The target was Modifier of suppressor tRNAs, or possibly one domain of it, with this sequence: MYDVKRVIEICEEAYEKVEVVDMGNYTKIKTFYTKVCFFDEPCEMVCEYIVGVMESGIVVTRFKDKRMMVFKTIEEFSYWVGA

The starting binder was an antibody Fv: VH: QVQLVQSGAEVKKPGSSVKVSCKASGGIHPRDAISWVRQAPGQGLEWMGWIYLDDGKTNYAQKFQGRVIITADESSNTAYMELNSLKSEDTAVYYCAKTRNNLLKLLRNPNAKLREIWGQGTMVTVSS VL: DIVLTQTPLSLPVSLGDQASISCRSSQSLLSKYGVTLLHWYLQKPGQSPKLLIYKVSNRASGVPDRFSGSGSGTDFTLKISRVEAEDLGVYFCSQNLFYRPRTFGAGTKLELK

This is the structural model for those sequences.
């Protein structure tokens, strides 16, 4: 059985910063990373996810475009999000 | 386990176009960049361009500017490279490579690893 | 574009020899963030290239410690302390200053005498 605490821990390892809001039935996770932008300037990137842990696995929905991803195991999720 | 699987070999006539696909079995991520690199028979590696997946920006080598189009479809975990106006000198093996970089983590942490995988290559032969 | 010049282009060796391959860049590869984005690849016959060394001196996962990278600025070196048969193939250096065109050296073929 997967729990959202482990999902959050994995995100904290993979990103520079995360912000978490517990919504009861699901969890909002905002992830922060920086990339090199135009003229070698750093740009802060932010991506927000809606995460639910279900019998089918870990369901992750990207907030901006509603793309839904399902990970049957925590290992699949960790590989996808990891550095 | 995780692989980039490219479309099969193609034989093309001069003046035509080719579109090579590259599917990531472990998925693609906004932090991924996908490069296309070719290798003519017996020659070295020649970078053609890349697409950065977080904003869809592309950067093409000057030699290919105007002839190459690199795209990605996140829903199918597939990137594409289209090369137009083919010439016999375009005969080569075409590779995709996916680099997962937390570029900023790499810049701030000297021990951060670079994660990169390559496709198996797609032979494109251009002949009359 | 940044030009990478490898020497030698062909390096005949006996097994057990030390091998040394040079990569010289037309301009400094030190980023303004203090990190040098110079990488080395090995392409074995019939295979795609595989990452060997990244950021000058860091071995990729599974790469034996007989491989080492060094250098700074414009001059970089890959060394193999004791060549084994599995090390034969073509070695490429590459630079990747991300928003700029990625370039490769012409390659150094490591082959038996």
């Amino acid at each position: 059985m997967y729990d959202v605490k482990r999902v959050i821990e994995i995100c904290e390892e993979a990103y520079e910063k995360v912000e978490v809001v517990d919504m009861g039935n699901y969890t909002k996770i905002k992830t922060f990373y920086t990339k090199v932008c135009f003229f070698d300037e750093p740009c802060e990137m932010v991506c927000e996810y809606i995460v639910g842990v279900m019998e089918s696995g870990i369901v992750v929905t990207r907030f901006k475009d509603k793309r839904m991803m399902v990970f049957k195991t925590i290992e699949e999720f960790s590989y996808w999000v990891g550095a | 386990q995780v692989q980039l699987v490219q479309s099969g070999a193609e034989v093309k006539k001069p003046g035509s176009s080719v579109k090579v696909s590259c599917k990531a079995s472990g998925g693609i991520h906004p932090r991924d960049a996908i490069s296309w690199v070719r290798q003519a028979p017996g020659q070295g590696l020649e970078w053609m361009g890349w697409i950065y997946l977080d904003d869809g920006k592309t950067n093409y080598a000057q030699k290919f500017q105007g002839r190459v189009i690199i795209t990605a479809d996140e829903s199918s975990n597939t990137a594409y490279m289209e090369l137009n106006s083919l010439k016999s000198e375009d005969t080569a093996v075409y590779y995709c490579a996916k680099t997962r970089n937390n570029l900023l983590k790499l810049l701030r942490n000297p021990n951060a690893k670079l994660r990169e995988i390559w496709g198996q290559g797609t032979m494109v032969t251009v002949s009359s | 574009d940044i030009v990478l010049t490898q020497t030698p282009l062909s390096l005949p060796v006996s097994l057990g020899d030390q091998a040394s391959i040079s990569c010289r860049s037309s301009q400094s590869l030190l980023s303004k963030y203090g990190v040098t984005l110079l990488h080395w690849y090995l392409q074995k016959p019939g295979q795609s290239p595989k990452l060997l060394i990244y950021k000058v001196s860091n071995r990729a996962s599974g790469v034996p410690d007989r491989f080492s990278g060094s250098g700074s600025g414009t001059d970089f070196t890959l060394k193999i302390s004791r060549v084994e048969a599995e090390d034969l193939g073509v070695y490429f250096c590459s630079q990747n200053l991300f928003y700029r065109p990625r370039t490769f050296g012409a390659g150094t073929k490591l082959e038996l005498k």

We'll label binder residues HC or LC for heavy or light chain, numbered sequentially along each rather than by an antibody scheme. Residues without a chain label belong to the target. Every structure and every effect on binding here is a computational prediction, with nothing measured.

The site took in a helix around Ala14, a run of strand and loop from Tyr33 to Pro42, strands bearing Arg62 and Arg67, and the target's tail, Tyr79 to Ala83. HC CDR1 and CDR3 met the tail, HC CDR2 paired its aspartates with Lys35, and the LC loops gathered around Asp40.

## Round 1: Across the heavy-chain loops

Given HC Ile28→Leu + HC Pro30→Ile + HC Asp54→Glu + HC Leu104→Tyr, the model expected greatly diminished binding. No reliable pose emerged, so we have only the old contacts to go on. HC Ile28 had made a backbone hydrogen bond to Trp80, and HC Pro30 had grazed Tyr33, Tyr49 and Arg62. HC Asp54 had formed a salt bridge with Lys35, while HC Leu104 lay against Glu16 and Thr34. Longer or bulkier side chains may have fitted poorly, but no single replacement could be blamed. The starting design remained the current lead.

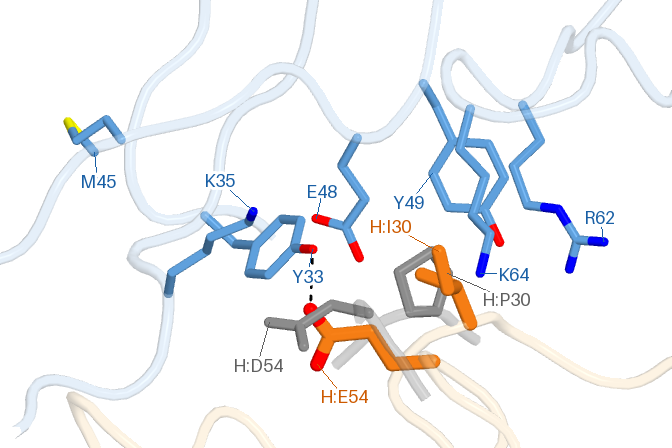
HC Asp54→Glu and HC Pro30→Ile near Tyr33, Lys35, Met45 and Arg62, with old side chains in gray, new ones in orange and target residues in blue. These views use one predicted model apiece and draw its polar contacts as dashes; the discussion ignores those that don't recur across predictions.

## Round 2: HC 54 and LC 32

With HC Asp54→Trp + LC Lys32→His, predicted affinity fell sharply. Again the complex could not be placed with confidence. Tryptophan could not have kept the salt bridge to Lys35, and histidine was shorter and less positive than LC Lys32, which had hydrogen-bonded to the backbone of Phe39 and Asp40. Either change could have mattered, and neither was kept.

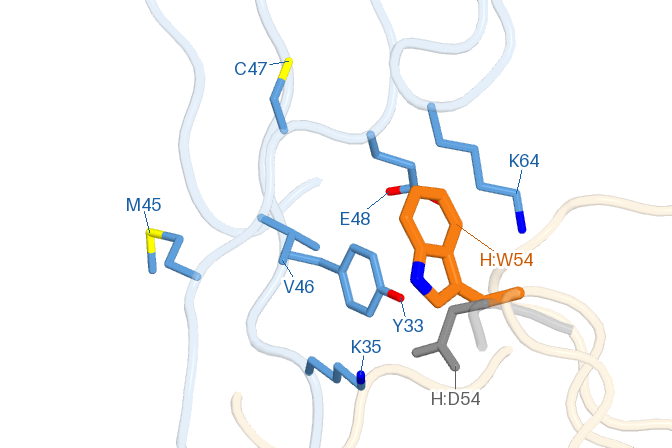
HC Asp54→Trp beside Tyr33, Lys35 and Met45.

## Round 3: HC 115

The computed verdict on HC Arg115→Leu was a large setback. The arginine had packed against Tyr79 and Ala83 and hydrogen-bonded to Tyr79 and the Gly82 backbone. The end of a helix exposes carbonyl oxygens that suit a long, positive hydrogen-bond donor. Leucine offered no such chemistry, which probably explains why no dependable pose was found. The arginine stayed.

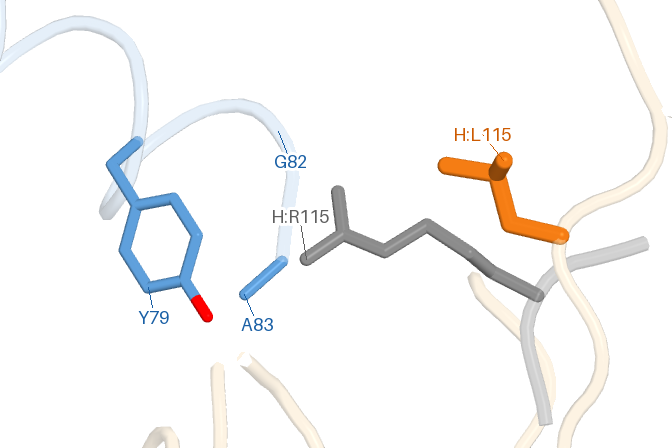
HC Arg115→Leu next to Tyr79, Gly82 and Ala83.

## Round 4: HC 102

Given HC Asn102→Leu, the model expected weaker binding. The asparagine had hydrogen-bonded to the backbone of Ala14, and the leucine version settled into no convincing pose. A greasy side chain may have been unwelcome beside that polar backbone, and the current lead stood.

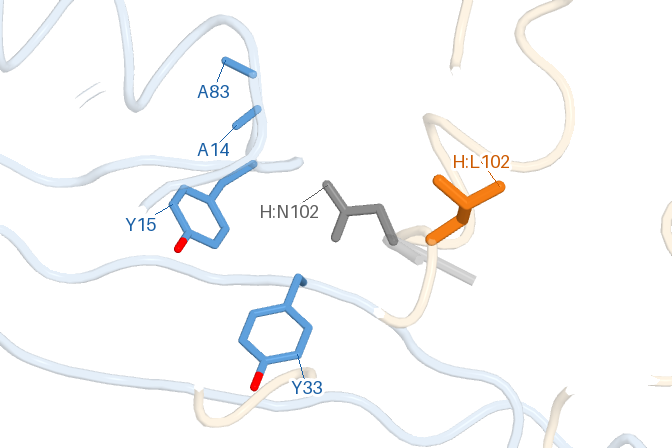
HC Asn102→Leu among Ala14, Tyr15, Tyr33 and Ala83.

## Round 5: HC 102 and 105

When the binder carried HC Asn102→Asp + HC Lys105→Phe, its predicted affinity held about steady. HC Asp102 gave up the Ala14 bond and only brushed Tyr33 and Thr34. HC Phe105 lost the lysine's bond to the Glu13 backbone and found no lasting partner. So those bonds looked dispensable, at least with small gains elsewhere, such as HC Arg100 reaching the Val81 backbone. Perhaps polarity mattered more at HC 102 than any particular bond. The pair was not adopted.

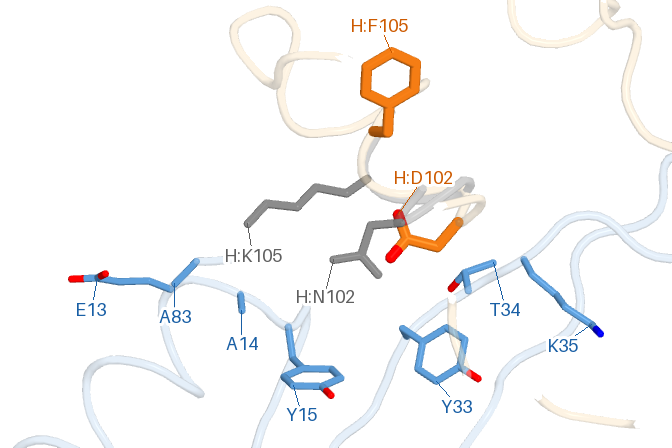
HC Asn102→Asp and HC Lys105→Phe near Glu13, Ala14, Tyr33 and Thr34.

## Round 6: HC 52

For HC Tyr52→Leu, the prediction was a setback. The tyrosine had only skimmed Lys35, yet without it the pose became uncertain. The contacts don't explain that, though the ring may have supported the neighbouring loops. The tyrosine was retained.

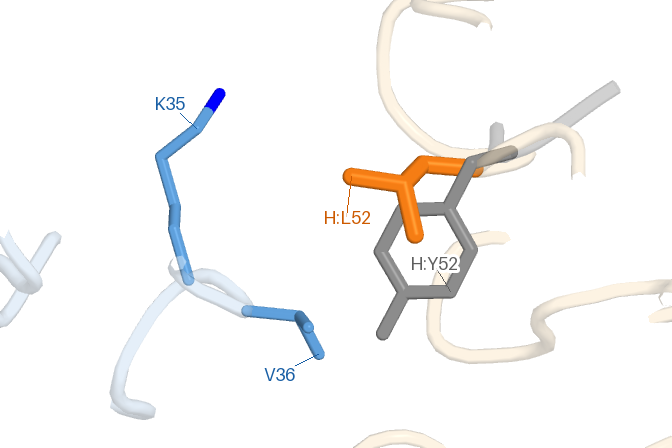
HC Tyr52→Leu alongside Lys35 and Val36.

## Round 7: HC 105 and 111

Given HC Lys105→Leu + HC Asn111→Lys, the model expected improved binding. HC Leu105 traded the Glu13 backbone bond for a light touch on Ala83, and HC 111 had no steady contact before or after. Elsewhere, LC Tyr99 came to rest on Val36. These modest shifts did not clearly account for the gain or show which replacement supplied it. Both went into the current lead.

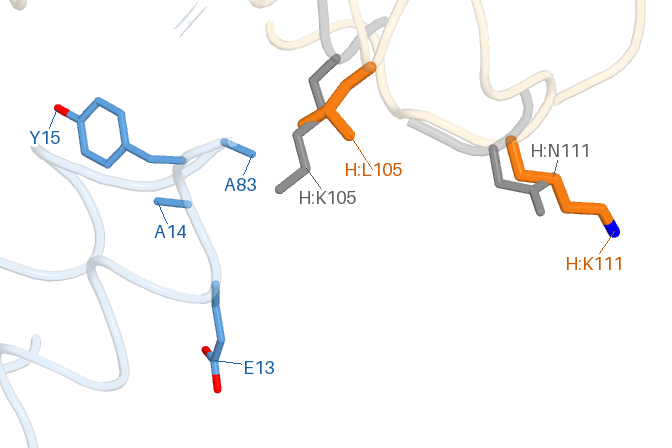
HC Lys105→Leu and HC Asn111→Lys, shown with Glu13, Ala14, Tyr15 and Ala83.

## Round 8: HC 27 and 28

With HC Gly27→Ser + HC Ile28→Phe, predicted affinity rose. The glycine had made no lasting contact, whereas the serine packed on Met69 and made a backbone hydrogen bond to Trp80. HC Phe28 preserved the backbone bond that isoleucine had made to Trp80. HC Pro30 also settled onto Cys47, so the pair may have seated the whole loop more snugly. Both were carried forward.

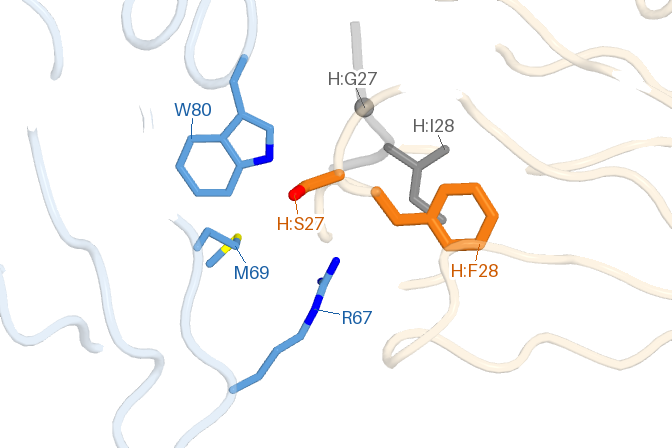
HC Gly27→Ser and HC Ile28→Phe facing Arg67, Met69 and Trp80.

## Round 9: HC 27

The computed result for HC Ser27→Tyr was an improvement. Where serine had touched Met69 and bonded to Trp80, tyrosine packed against both Met69 and Phe71 and hydrogen-bonded to the Val70 backbone. This replacement came alone, so we can credit it. The likely reason is that tyrosine suited both features of that strand, with a ring for its hydrophobic side chains and a hydroxyl for its backbone. It joined the current lead.

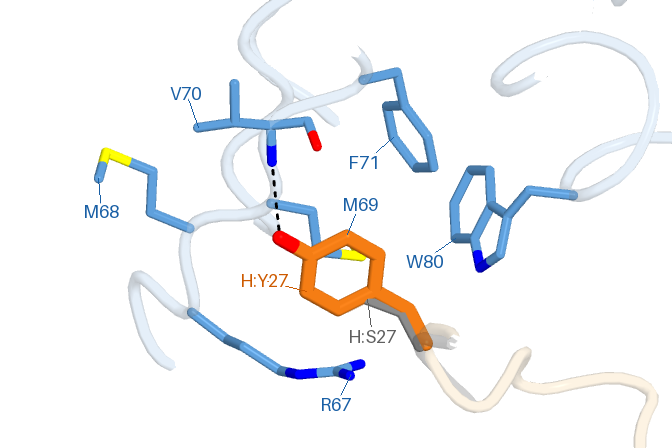
HC Ser27→Tyr against Met69, Val70 and Phe71.

## Round 10: HC 27 and LC 36

Given HC Tyr27→Ser + LC Thr36→Ser, the model expected much weaker binding. The serine at HC 27 lost Phe71 and the Val70 bond, and merely grazed Arg67, Met69 and Trp80. LC 36 had no steady contact in either form, although nearby LC Lys32 let go of Asp40. Undoing the previous round probably explained much of the drop, and the light-chain change may have added to it. Both were set aside.

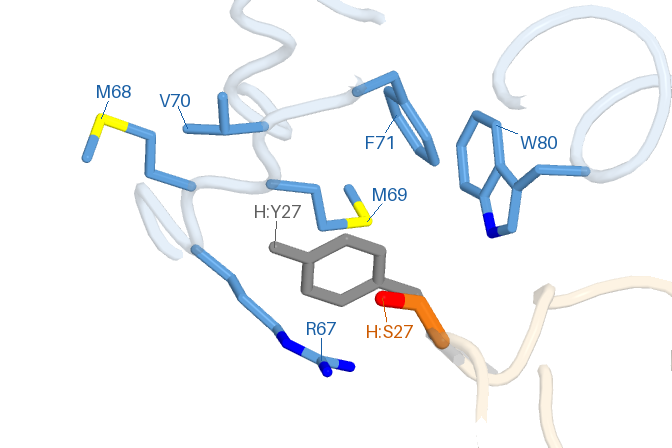
HC Tyr27→Ser near Arg67, Met69, Phe71 and Trp80.

## Round 11: HC 31 and LC 98

When the binder carried HC Arg31→Leu + LC Phe98→Tyr, its predicted affinity fell. The arginine had packed on Tyr15 and Tyr33 while bonding to the backbone of Ala14 and Val81. Leucine kept only the Tyr33 contact. Meanwhile, LC Tyr98 left the phenylalanine's place on Val36 and barely reached Asp40. The lost arginine bonds were a plausible cause, though the pairing left that open. The current lead was unchanged.

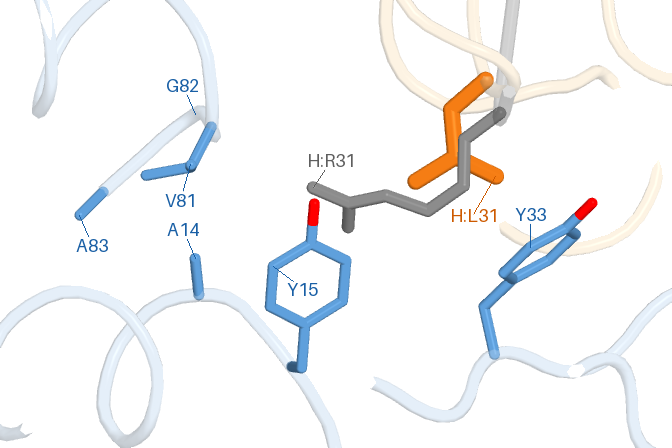
HC Arg31→Leu amid Ala14, Tyr15, Tyr33 and Val81.

## Round 12: HC 27 and 105

For HC Tyr27→Gly + HC Leu105→Lys, the prediction was a major setback. Both positions had returned to their starting residues. Glycine gave up everything at Met69, Val70 and Phe71. Lysine regained the Glu13 backbone bond but surrendered the packing that leucine had by then found on Ala14 and Ala83. That restored bond evidently could not offset the lost nonpolar contact, and neither reversal was kept.

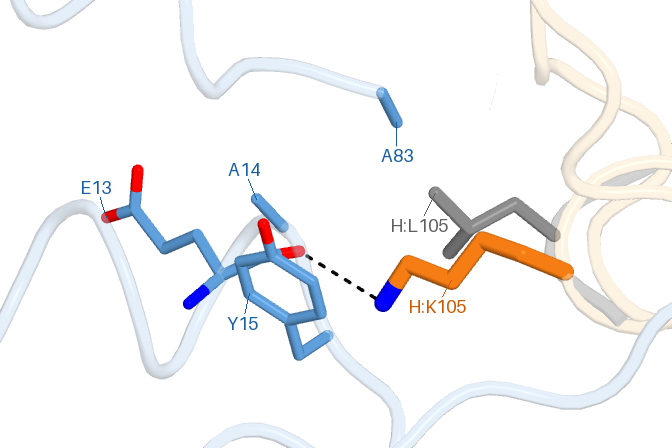
HC Leu105→Lys beside Glu13, Ala14 and Ala83.

## Round 13: Across both chains

Given HC Pro30→Val + HC Lys57→Leu + HC Arg108→Phe + LC Arg100→Thr, the model expected stronger binding. HC Val30 kept proline's contact with Cys47 and added Tyr33. HC Phe108 packed on Thr34 and Pro42, where arginine had found no steady hold. HC Leu57 lost a faint touch on Phe38, and LC Thr100 abandoned a salt bridge with Asp40. The new hydrophobic packing may have outweighed that bridge, since exposed charge pairs often contribute little. All four entered the current lead, with the credit unassigned.

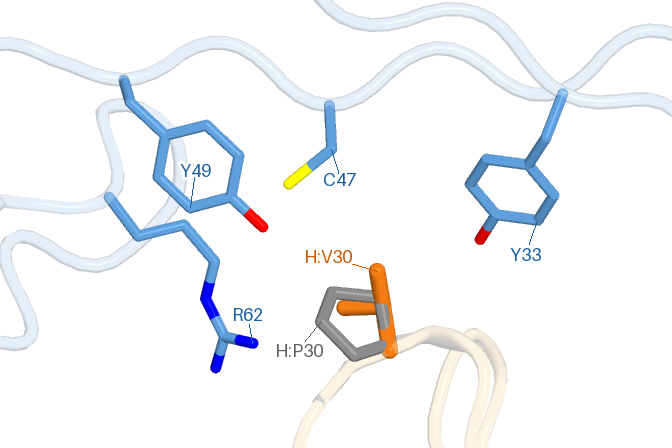
HC Pro30→Val near Tyr33, Cys47, Tyr49 and Arg62.

## Round 14: HC 27 and 29

With HC Tyr27→Phe + HC His29→Gly, predicted affinity dropped steeply. Lacking the hydroxyl, HC Phe27 lost the Val70 bond, and it slipped off Met69 while keeping Phe71. Glycine removed the histidine's hydrogen bond to Tyr15 and its packing on Trp80. The loop also seemed to shift, as HC Val30 left Tyr33 and Cys47 for Trp80. We can't separate the missing hydroxyl from the missing histidine, and both original residues stayed.

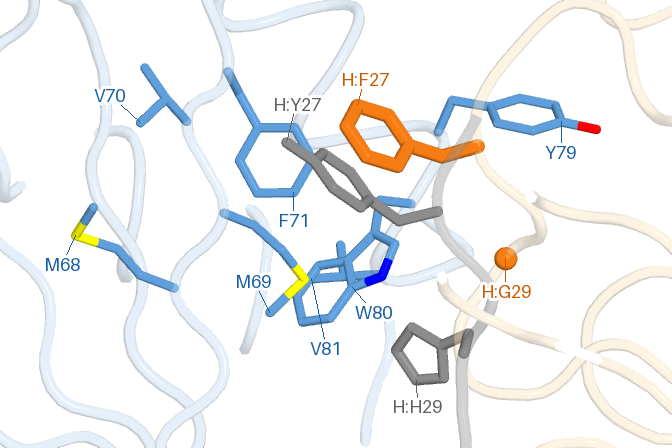
HC Tyr27→Phe and HC His29→Gly around Met69, Val70, Phe71 and Trp80.

## Round 15: HC 104 and LC 98

The computed effect of HC Leu104→Val + LC Phe98→Thr was about neutral. Valine packed on Val36 as leucine had. LC Thr98 lost the ring's contact with Val36 and only brushed Asp40, while LC Lys32 gained a salt bridge there, perhaps in compensation. This corner appeared to tolerate smaller side chains, but the current lead was not displaced.

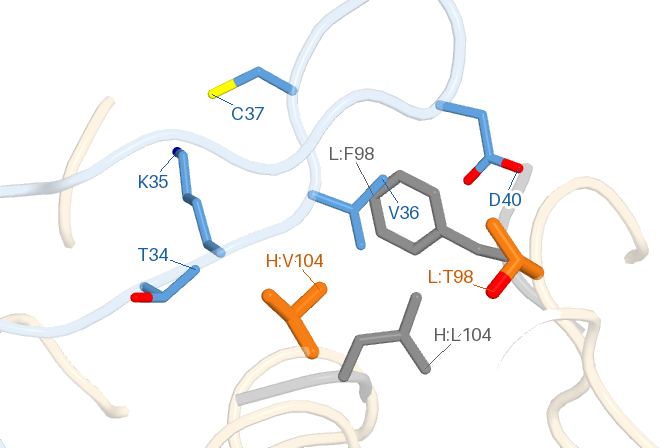
HC Leu104→Val and LC Phe98→Thr near Val36, Cys37 and Asp40.

## What the target wanted

The best design overall came from round 13, with a confidently modelled interface and predicted binding far better than at the start. It had acquired HC Tyr27, Phe28, Val30, Leu57, Leu105, Phe108 and Lys111, along with LC Thr100.

Its sequence was: VH: QVQLVQSGAEVKKPGSSVKVSCKASGYFHVRDAISWVRQAPGQGLEWMGWIYLDDGLTNYAQKFQGRVIITADESSNTAYMELNSLKSEDTAVYYCAKTRNNLLLLLFNPKAKLREIWGQGTMVTVSS VL: DIVLTQTPLSLPVSLGDQASISCRSSQSLLSKYGVTLLHWYLQKPGQSPKLLIYKVSNRASGVPDRFSGSGSGTDFTLKISRVEAEDLGVYFCSQNLFYTPRTFGAGTKLELK

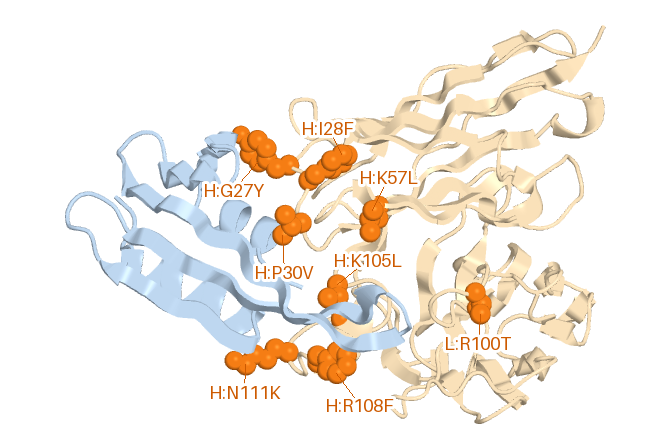
The whole final complex, with the target in pale blue, the binder in pale orange and side chains that differ from the start as orange spheres.

Most clearly, the predictions favored tyrosine at HC 27, covering Met69 and Phe71 while bonding to the Val70 backbone, and arginine at HC 115, holding the target's tail. They also favored keeping HC Tyr52 and a small polar residue at HC 102.

Grouped replacements gave less certain support to HC His29 and HC Arg31 around Tyr15, and to HC Asp54 opposite Lys35. The same caution applied to the hydrophobic residues: HC Val30 on Tyr33 and Cys47, HC Phe108 on Thr34 and Pro42, and HC Leu105, which ended up on Tyr33 and Lys35. Framework HC Glu74, paired with Arg62 and Arg67, and HC Arg100, bonded to the tail, also carried the interface but were never varied.

The predictions argued against shrinking HC 27 or putting leucine at HC 52, 102 or 115, while the LC Arg100 salt bridge proved expendable in combination. Overall, they favored adding nonpolar contact on the target's strands while preserving the hydrogen-bond donors that gripped its tail.